Target, a TetR family transcriptional regulator from Pseudomonadota: MVRYAHAKEDKEARRDDILGAALCLFLQDTRHLPTVARIAAKAGLAKGTVYLYFNTKEQIFAALLSREWDTLLMEVEASFAEPFEHKETPIARFIDRFAKFLASHPYFLRLDSIGYGQLEANLPTDEFWRFKEAFASALDQAGRTVDTSLALSAGTGLHLLIRSYALARGLWQTLDFPERLRNDTRFADHPLANIDFDAELRSALQEYWHGALTIPA

Starting design, a 93-residue helical minibinder: GRRRRVSDEEAARAARRLIRAYEDLRRDDSPRSRRRVDEASRALLDVLRRATSEQQNALGESTYEGVQRGENLDAQAAIFSLLFRARREARER

Backbone model:
Amino acid sequence: MVRYAHAKEDKEARRDDILGAALCLFLQDTRHLPTVARIAAKAGLAKGTVYLYFNTKEQIFAALLSREWDTLLMEVEASFAEPFEHKETPIARFIDRFAKFLASHPYFLRLDSIGYGQLEANLPTDEFWRFKEAFASALDQAGRTVDTSLALSAGTGLHLLIRSYALARGLWQTLDFPERLRNDTRFADHPLANIDFDAELRSALQEYWHGALTIPA
Amino acid sequence: GRRRRVSDEEAARAARRLIRAYEDLRRDDSPRSRRRVDEASRALLDVLRRATSEQQNALGESTYEGVQRGENLDAQAAIFSLLFRARREARER
């Protein structure tokens, strides 16, 4: 029993080491997923050892993205499920926690963006469907919690959450200048150069949720 | 509400310890420097398990600032991985 528990803990730690190495390499070059060979070398492991945990680089990065979505959707659900205190509303709490999640997980939107192209193209069909199904289920569960918390008709919370995600992704991509443009001497005078993503996201979500909940259908 | 069990200074010290351990590893990759990284990682994970969501988010933001400056990316990636692990464990409880 002790040996079995220790072996399981060691396997989970090794899996985390592989994910950590993958993340480090991704942060150095967010345009490409590093190969399993590079991830193994970074982790100080033989390539064959990594294959005991993951068959492909896409599986490694799907695991990272799944962890991000699990954490985010748990925070979203808690924002609407926890008791309301007199100095905050569930919506204000959600906006604050959602923005803080993105600030504390800077690779999330970059990895999520690659997910639509590279993960979709290269995961085996069954694995990709499981990934999409799990995401859709978790999002639907969070949406039902929004519906209950705000006394909304069924399905309304899901749409509010999808649109909130779309605003974050769109603003992030609009304000995410590539290095060659950021280093151009003209960048300092660009109208968007000094726009802060966090402040824009918070304002956009406040305006959207207020409008969505006060405008008759 | 959940009571705080970790001071902001305690969290910052544990993170700085891990960053220094990775700097030492980068300078001299040895069994000793690898063990010091492991020890610092376990110490930070223990702190993060007791930390509030706000303390975890603050660490994530400061870690991202280091990534933006290109500082010790191995340590920054490890901090993000430990943050994910601590949050996942809290959800499972």

The site is a largely helical surface of the target. From binder helix 3, Y64 rests on target P106 and V67 on target L27. Along helix 4, L73, D74, A77 and F80 cover target L23, C24, Q28 and Y107, with D74 also forming a salt bridge to target K42. Further along, binder R87 and R91 lie against target T71 and M74.

All structures and outcomes here are computed, and none has been tested experimentally. Every replacement is in the binder, and each candidate is compared with the working design, the best so far, which is initially the starting design.

## Candidate 1: S62L + R87K

According to the prediction, S62L + R87K leaves the binder about as good at holding the target. S62, in helix 3, has no consistent target contact, while R87 in helix 4 lies against target T71. Lysine keeps a long, positive side chain there, which may explain the tolerance, though the candidate cannot be placed reliably. Neither replacement is kept.

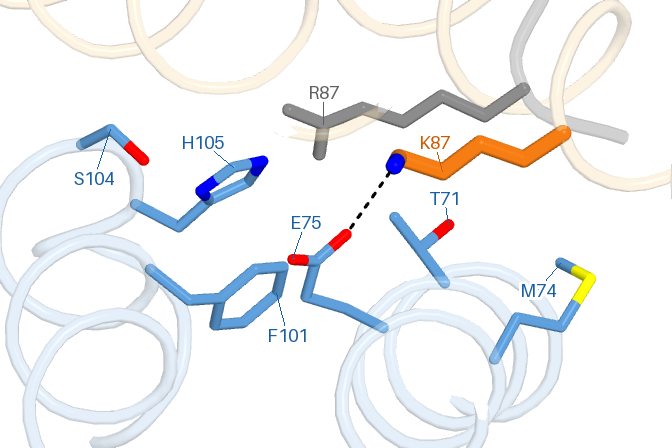
R87K near target T71, M74 and E75, with the old side chain gray, the new one orange and target residues blue. In every panel, a dashed line is a polar contact in that particular model; some don't hold up in repeat predictions, and the text doesn't count them.

## Candidate 2: R85Q + R87N

Once R85Q + R87N is in the sequence, predicted affinity is lower. Both replacements remove a positive charge from helix 4, where R85 grazes target D16 and R87 meets target T71. Lost charge or reach could matter, but the docking is uncertain and the effects cannot be separated. The working design stands.

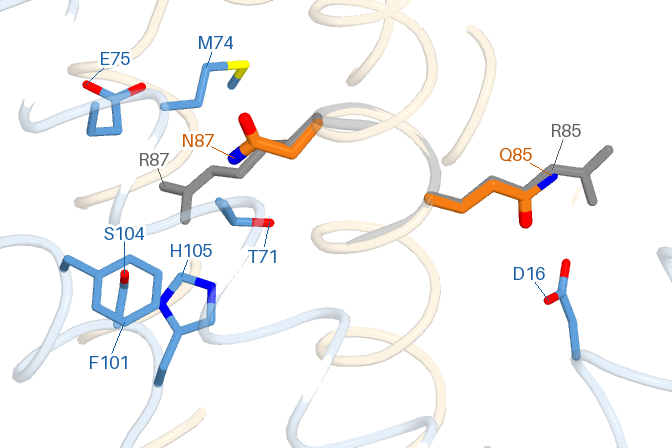
R87N and R85Q laid onto the earlier design's pose, with target D16, T71, M74 and E75.

## Candidate 3: Y64V + R88H

Relative to the working design, Y64V + R88H weakens the modelled association. The ring of Y64, in helix 3, sits on target P106, whereas R88 in helix 4 has no regular partner. Valine may be too short to cover the proline, but no dependable pose emerges and neither replacement is tested alone. Both are dropped.

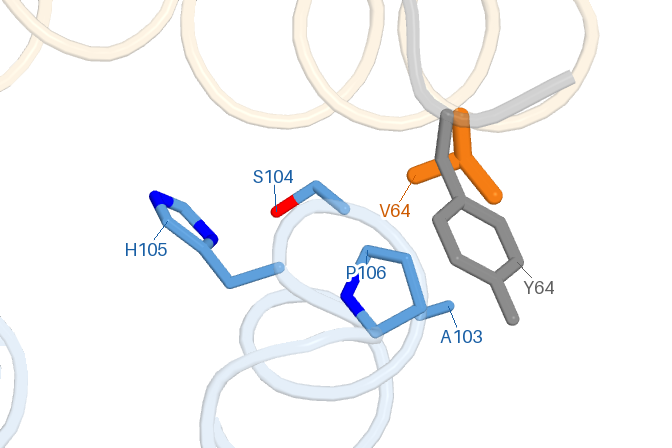
Y64V beside target A103, S104, H105 and P106.

## Candidate 4: V67L + D74N

The prediction is that V67L + D74N makes the binder worse at holding the target. Leucine adds bulk where V67, in helix 3, meets target L27. Asparagine removes the charge that pairs D74, in helix 4, with target K42. Either could be responsible, and the binding geometry is unresolved. The pair is not kept.

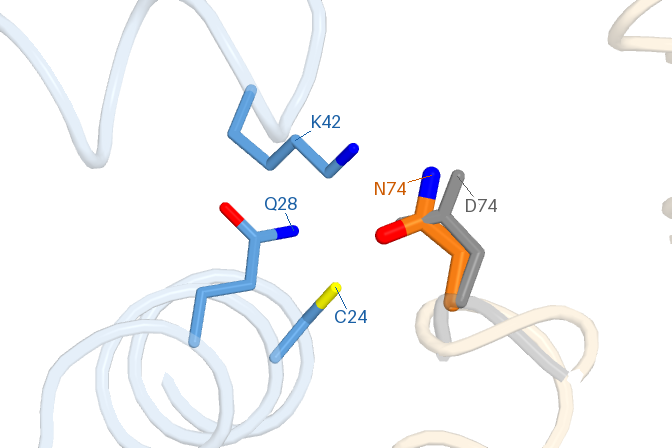
D74N laid onto the earlier design's pose, with target C24, Q28 and K42.

## Candidate 5: R91F

With R91F in the sequence, affinity is expected to fall. R91, at the end of helix 4, lies along target M74. Phenylalanine can suit a methionine neighbor, but this position may prefer a flexible, charged side chain. The candidate has no trustworthy placement to confirm that, and R91 stays.

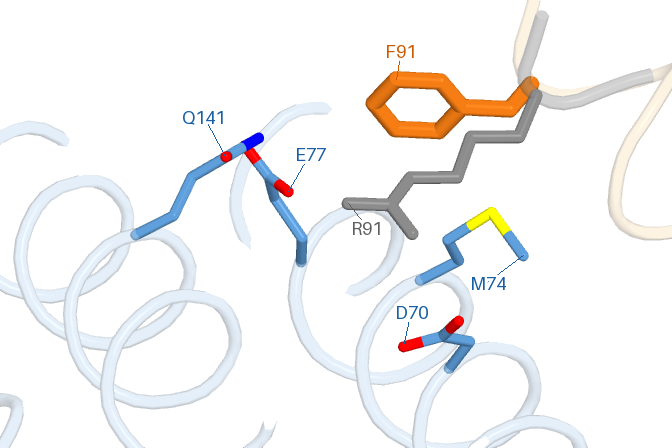
R91F with target D70, M74, E77 and Q141.

## Candidate 6: F84V

Compared with the working design, F84V loosens the predicted association. F84, in helix 4, has no persistent target contact at this stage, and the candidate's pose is uncertain, so contacts do not explain the loss. Valine is smaller and less suited to a helix, and either property might contribute. F84 is retained.

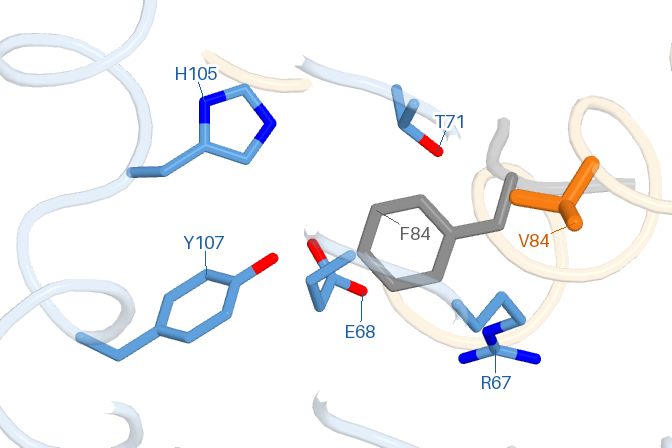
F84V near target R67, E68, T71, H105 and Y107.

## Candidate 7: R87Y

By the prediction, R87Y leaves the binder less able to hold the target. A neutral ring replaces the helix 4 arginine that meets target T71, and no reliable docking results. Together with the lysine and asparagine candidates, this suggests that position 87 prefers a long, positive side chain. The arginine stays.

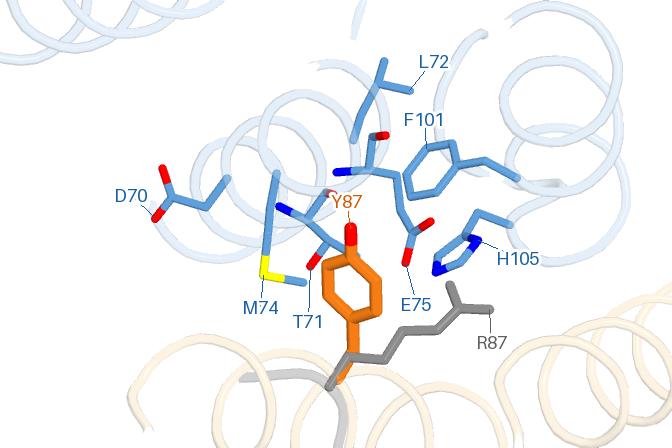
R87Y laid onto the earlier design's pose, with target D70, T71, M74 and E75.

## Candidate 8: N57W

Once N57W is in place, computed affinity is about the same. N57, in helix 3, only brushes target S104. Tryptophan spreads across target E75, R97, K100 and F101, and binder R87 gains a salt bridge to target E75. The added contact brings no clear benefit, perhaps because much of it sets a hydrophobic ring against charged residues. It is not carried forward.

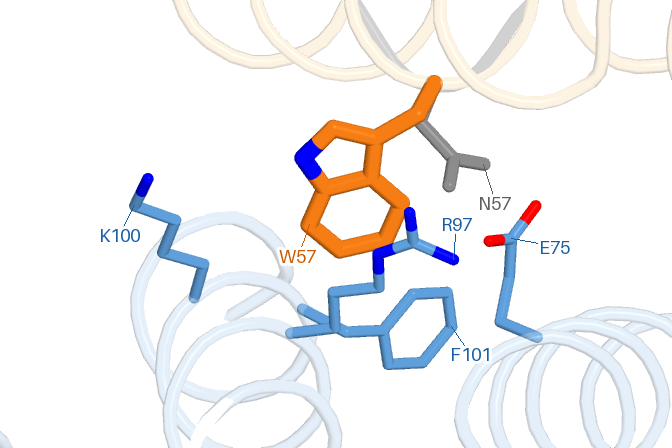
N57W with target E75, R97, K100 and F101, the old binder laid onto the new pose.

## Candidate 9: S41R

Relative to the working design, S41R greatly strengthens the predicted association. S41, in helix 2, has no lasting target contact, but the longer, positive arginine reaches target D17 and forms a salt bridge.

The binder also shifts. Its S53 hydrogen-bonds to target E75, Y64 gains target L27 and V67 gains target C24, while F80 leaves target Y107. The new charge pair plausibly anchors a better-fitting arrangement. This candidate becomes the working design.

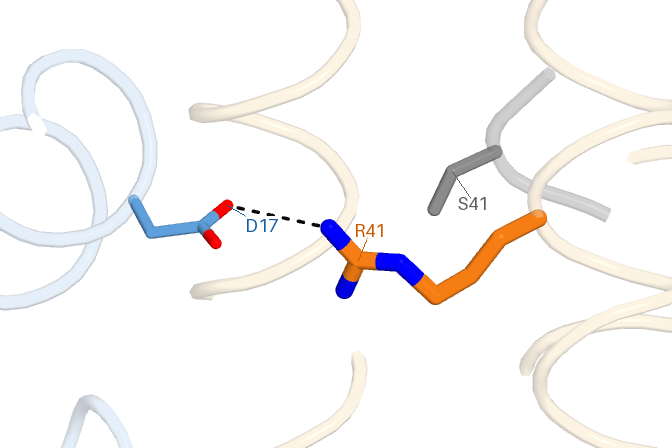
S41R with target D17.

## Candidate 10: Y64M + A77R

According to the prediction, Y64M + A77R worsens the binder's hold on the target. Methionine in helix 3 keeps the tyrosine's partners, target L27, P106 and Y107. In helix 4, A77 sits against target C24 and K42, whereas arginine reaches target A21, K42 and A43 and hydrogen-bonds to the K42 backbone.

Binder L73 loses target C24 and Q28, and binder D74 loses its salt bridge. The arginine may crowd this patch, although the methionine could also contribute. Neither is kept.

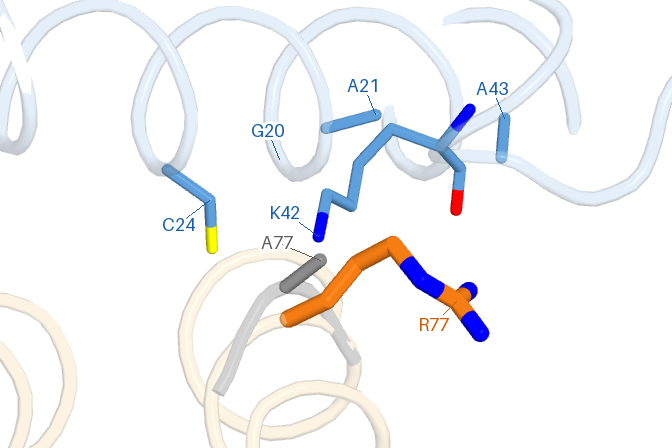
A77R with target G20, A21, C24, K42 and A43.

## Candidate 11: Y64F

With Y64F in the sequence, expected affinity hardly moves. The helix 3 ring still covers target L27, P106 and Y107, so the hydroxyl appears dispensable. The bridge from binder D74 to target K42 disappears without an evident penalty. The working design keeps its tyrosine.

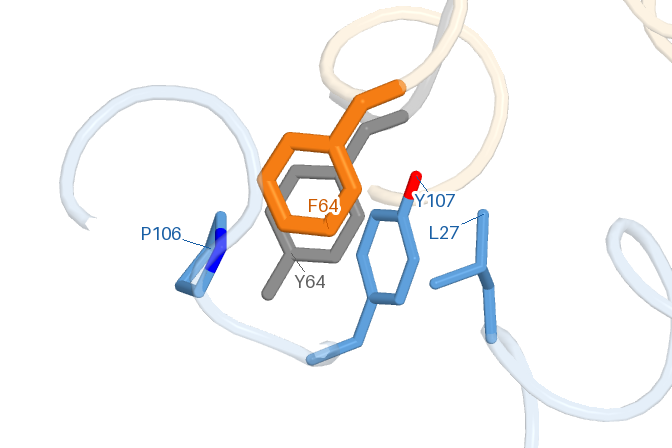
Y64F with target L27, P106 and Y107.

## Candidate 12: E61R + A77G

Against the working design, E61R + A77G strengthens the modelled association. E61, in helix 3, touches target S104. Arginine keeps that contact, adds target P106 and hydrogen-bonds to the backbone of target A103, which suits a side chain rich in donors. In helix 4, glycine gives up alanine's packing against target C24 and K42 and only skims target G20, A21 and C24.

Binder N57 takes over from S53 in hydrogen-bonding to target E75. Binder S81 gains target D16, and F80 loses target G20. The gain cannot be assigned to either replacement alone, and both enter the working design.

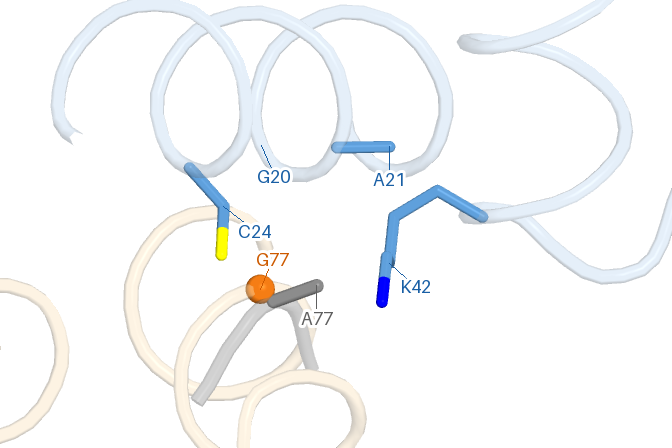
A77G with target G20, A21, C24 and K42.

## Candidate 13: A11I

The prediction has A11I making the binder no better or worse at holding the target. Position 11, in helix 1, makes no sustained target contact with either side chain. Elsewhere, binder R85 and R88 pick up target E9 and the D74 salt bridge lapses, with no net effect. The alanine stays.

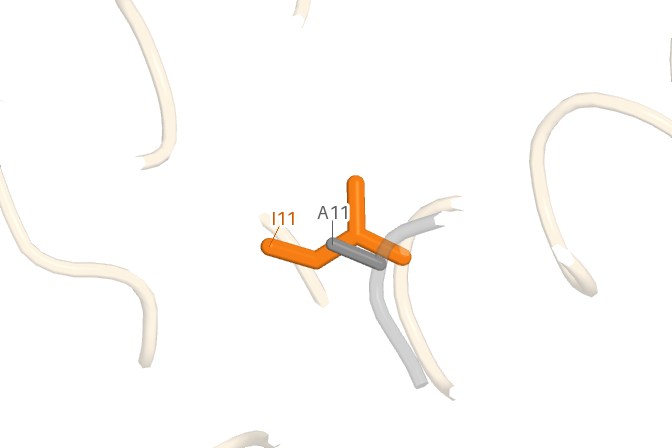
A11I, with no target residue close enough to be drawn.

## Candidate 14: S81I

Once S81I is in the sequence, predicted affinity is far lower. S81, in helix 4, nestles against target D16 and D17, hydrogen-bonding to their backbone and to the D17 side chain. Isoleucine touches target D16, L19 and G20 but has no hydroxyl to make those bonds.

Binder N57 also loses its bond to target E75, V67 loses target C24, and D74 loses its bridge. A bulky hydrophobe in this close, polar spot probably unseats the wider interface. The serine is retained.

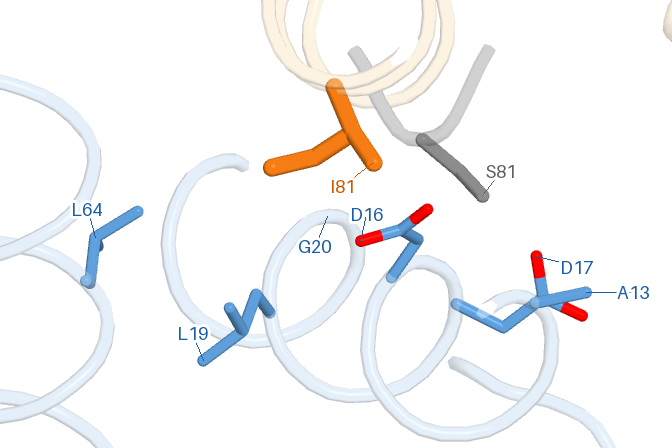
S81I with target A13, D16, D17, L19 and G20.

## Candidate 15: G77V

Relative to the working design, G77V leaves the computed association essentially unaltered. Valine in helix 4 settles against target A21, C24 and K42, where glycine makes little contact. Binder R88 gains a salt bridge to target E9, while S81 loses its packing against target D16. The position evidently has room for a modest side chain, but the working design keeps G77.

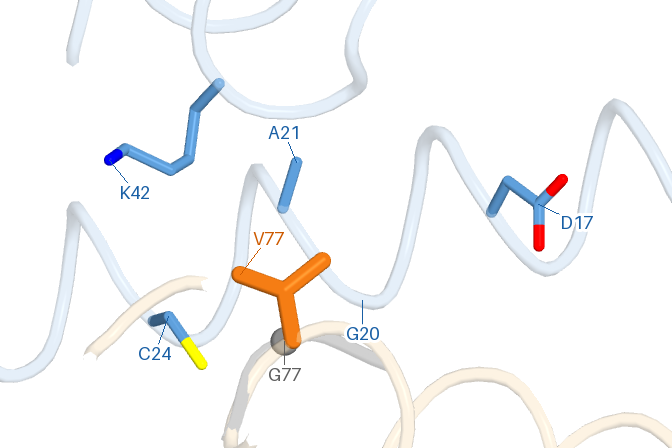
G77V with target D17, G20, A21, C24 and K42.

## Candidate 16: L73I + R85S

According to the prediction, L73I + R85S makes little difference to the binder's hold. Both lie in helix 4. Isoleucine preserves leucine's contacts with target C24 and Q28 and adds K42. Serine trades arginine's glancing contacts with target E9, A13 and D16 for hydrogen bonds to D16. Each seems an adequate substitute, though opposing effects could cancel. Neither is adopted.

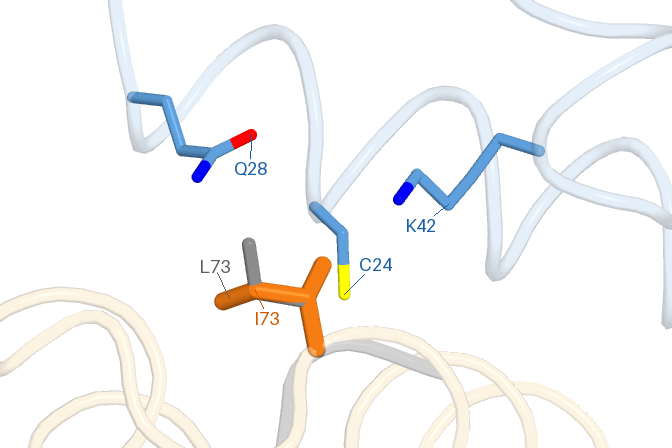
L73I with target C24, Q28 and K42.

## Candidate 17: D74E

With D74E in place, affinity is expected to stay about level. The longer acid in helix 4 keeps the salt bridge to target K42 and also lies against it. Binder L73 gains target K42 and R85 gains target E9. The flexible lysine apparently accommodates either acid, and D74 stays.

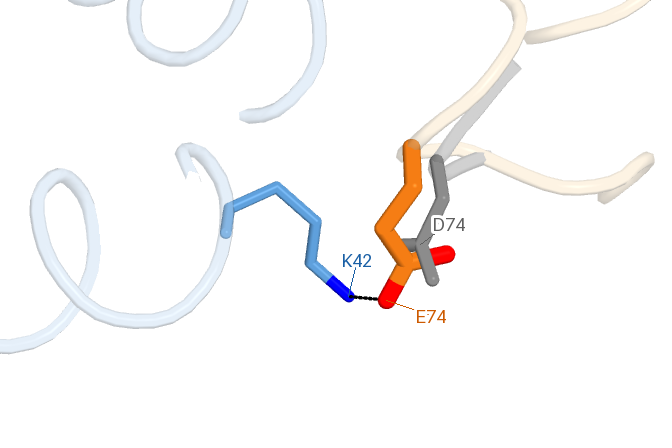
D74E with target K42.

## What this target wants

The best design overall is candidate 12, which carries S41R + E61R + A77G. It is predicted to bind far better than the start, with a confidently modelled interface.

Final design: GRRRRVSDEEAARAARRLIRAYEDLRRDDSPRSRRRVDEARRALLDVLRRATSEQQNALGRSTYEGVQRGENLDAQGAIFSLLFRARREARER

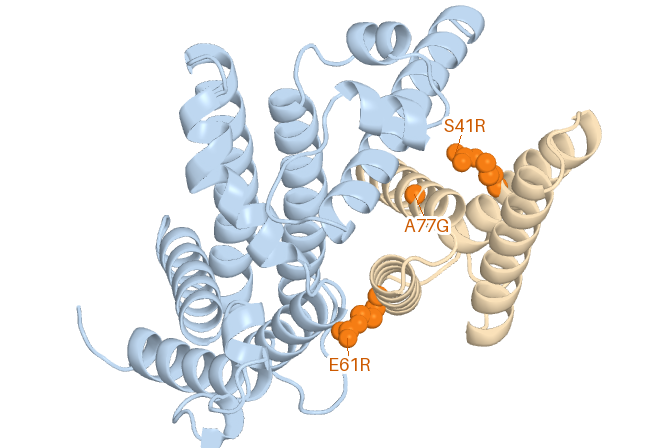
The whole final complex, with the target pale blue, the binder pale orange and the side chains that differ from the start as orange spheres.

The predictions most clearly favor polar partners for target D16 and D17: an arginine at binder position 41 for the salt bridge, and a small hydrogen-bonding serine at 81. Binder R88 adds bridges to target E12 and D16, although it sits near the like-charged target R67.

Beside this polar anchor, they favor nonpolar cover for target L23, C24, L27, P106 and Y107, supplied by binder Y64, V67, L73 and F80. Either tyrosine or phenylalanine serves at 64. Binder F84 ends up against target D16, L19, L64 and R67, and its large ring appears worth keeping.

At the edges, the modelled interface uses binder N57 to bond to target E75, R61 to reach the backbone of target A103, and long, positive side chains at 87 and 91 along target T71 and M74. Arginine at 61 is supported only together with glycine at 77, where valine does about as well. Either acid at 74 pairs with target K42, though that bridge can lapse at little predicted cost.

The predictions argue against a bulky hydrophobe at 81, valine at 84, aromatic rings at 87 or 91 and, less certainly, arginine at 77. Extra contact alone, as with tryptophan at 57, does not ensure a predicted gain.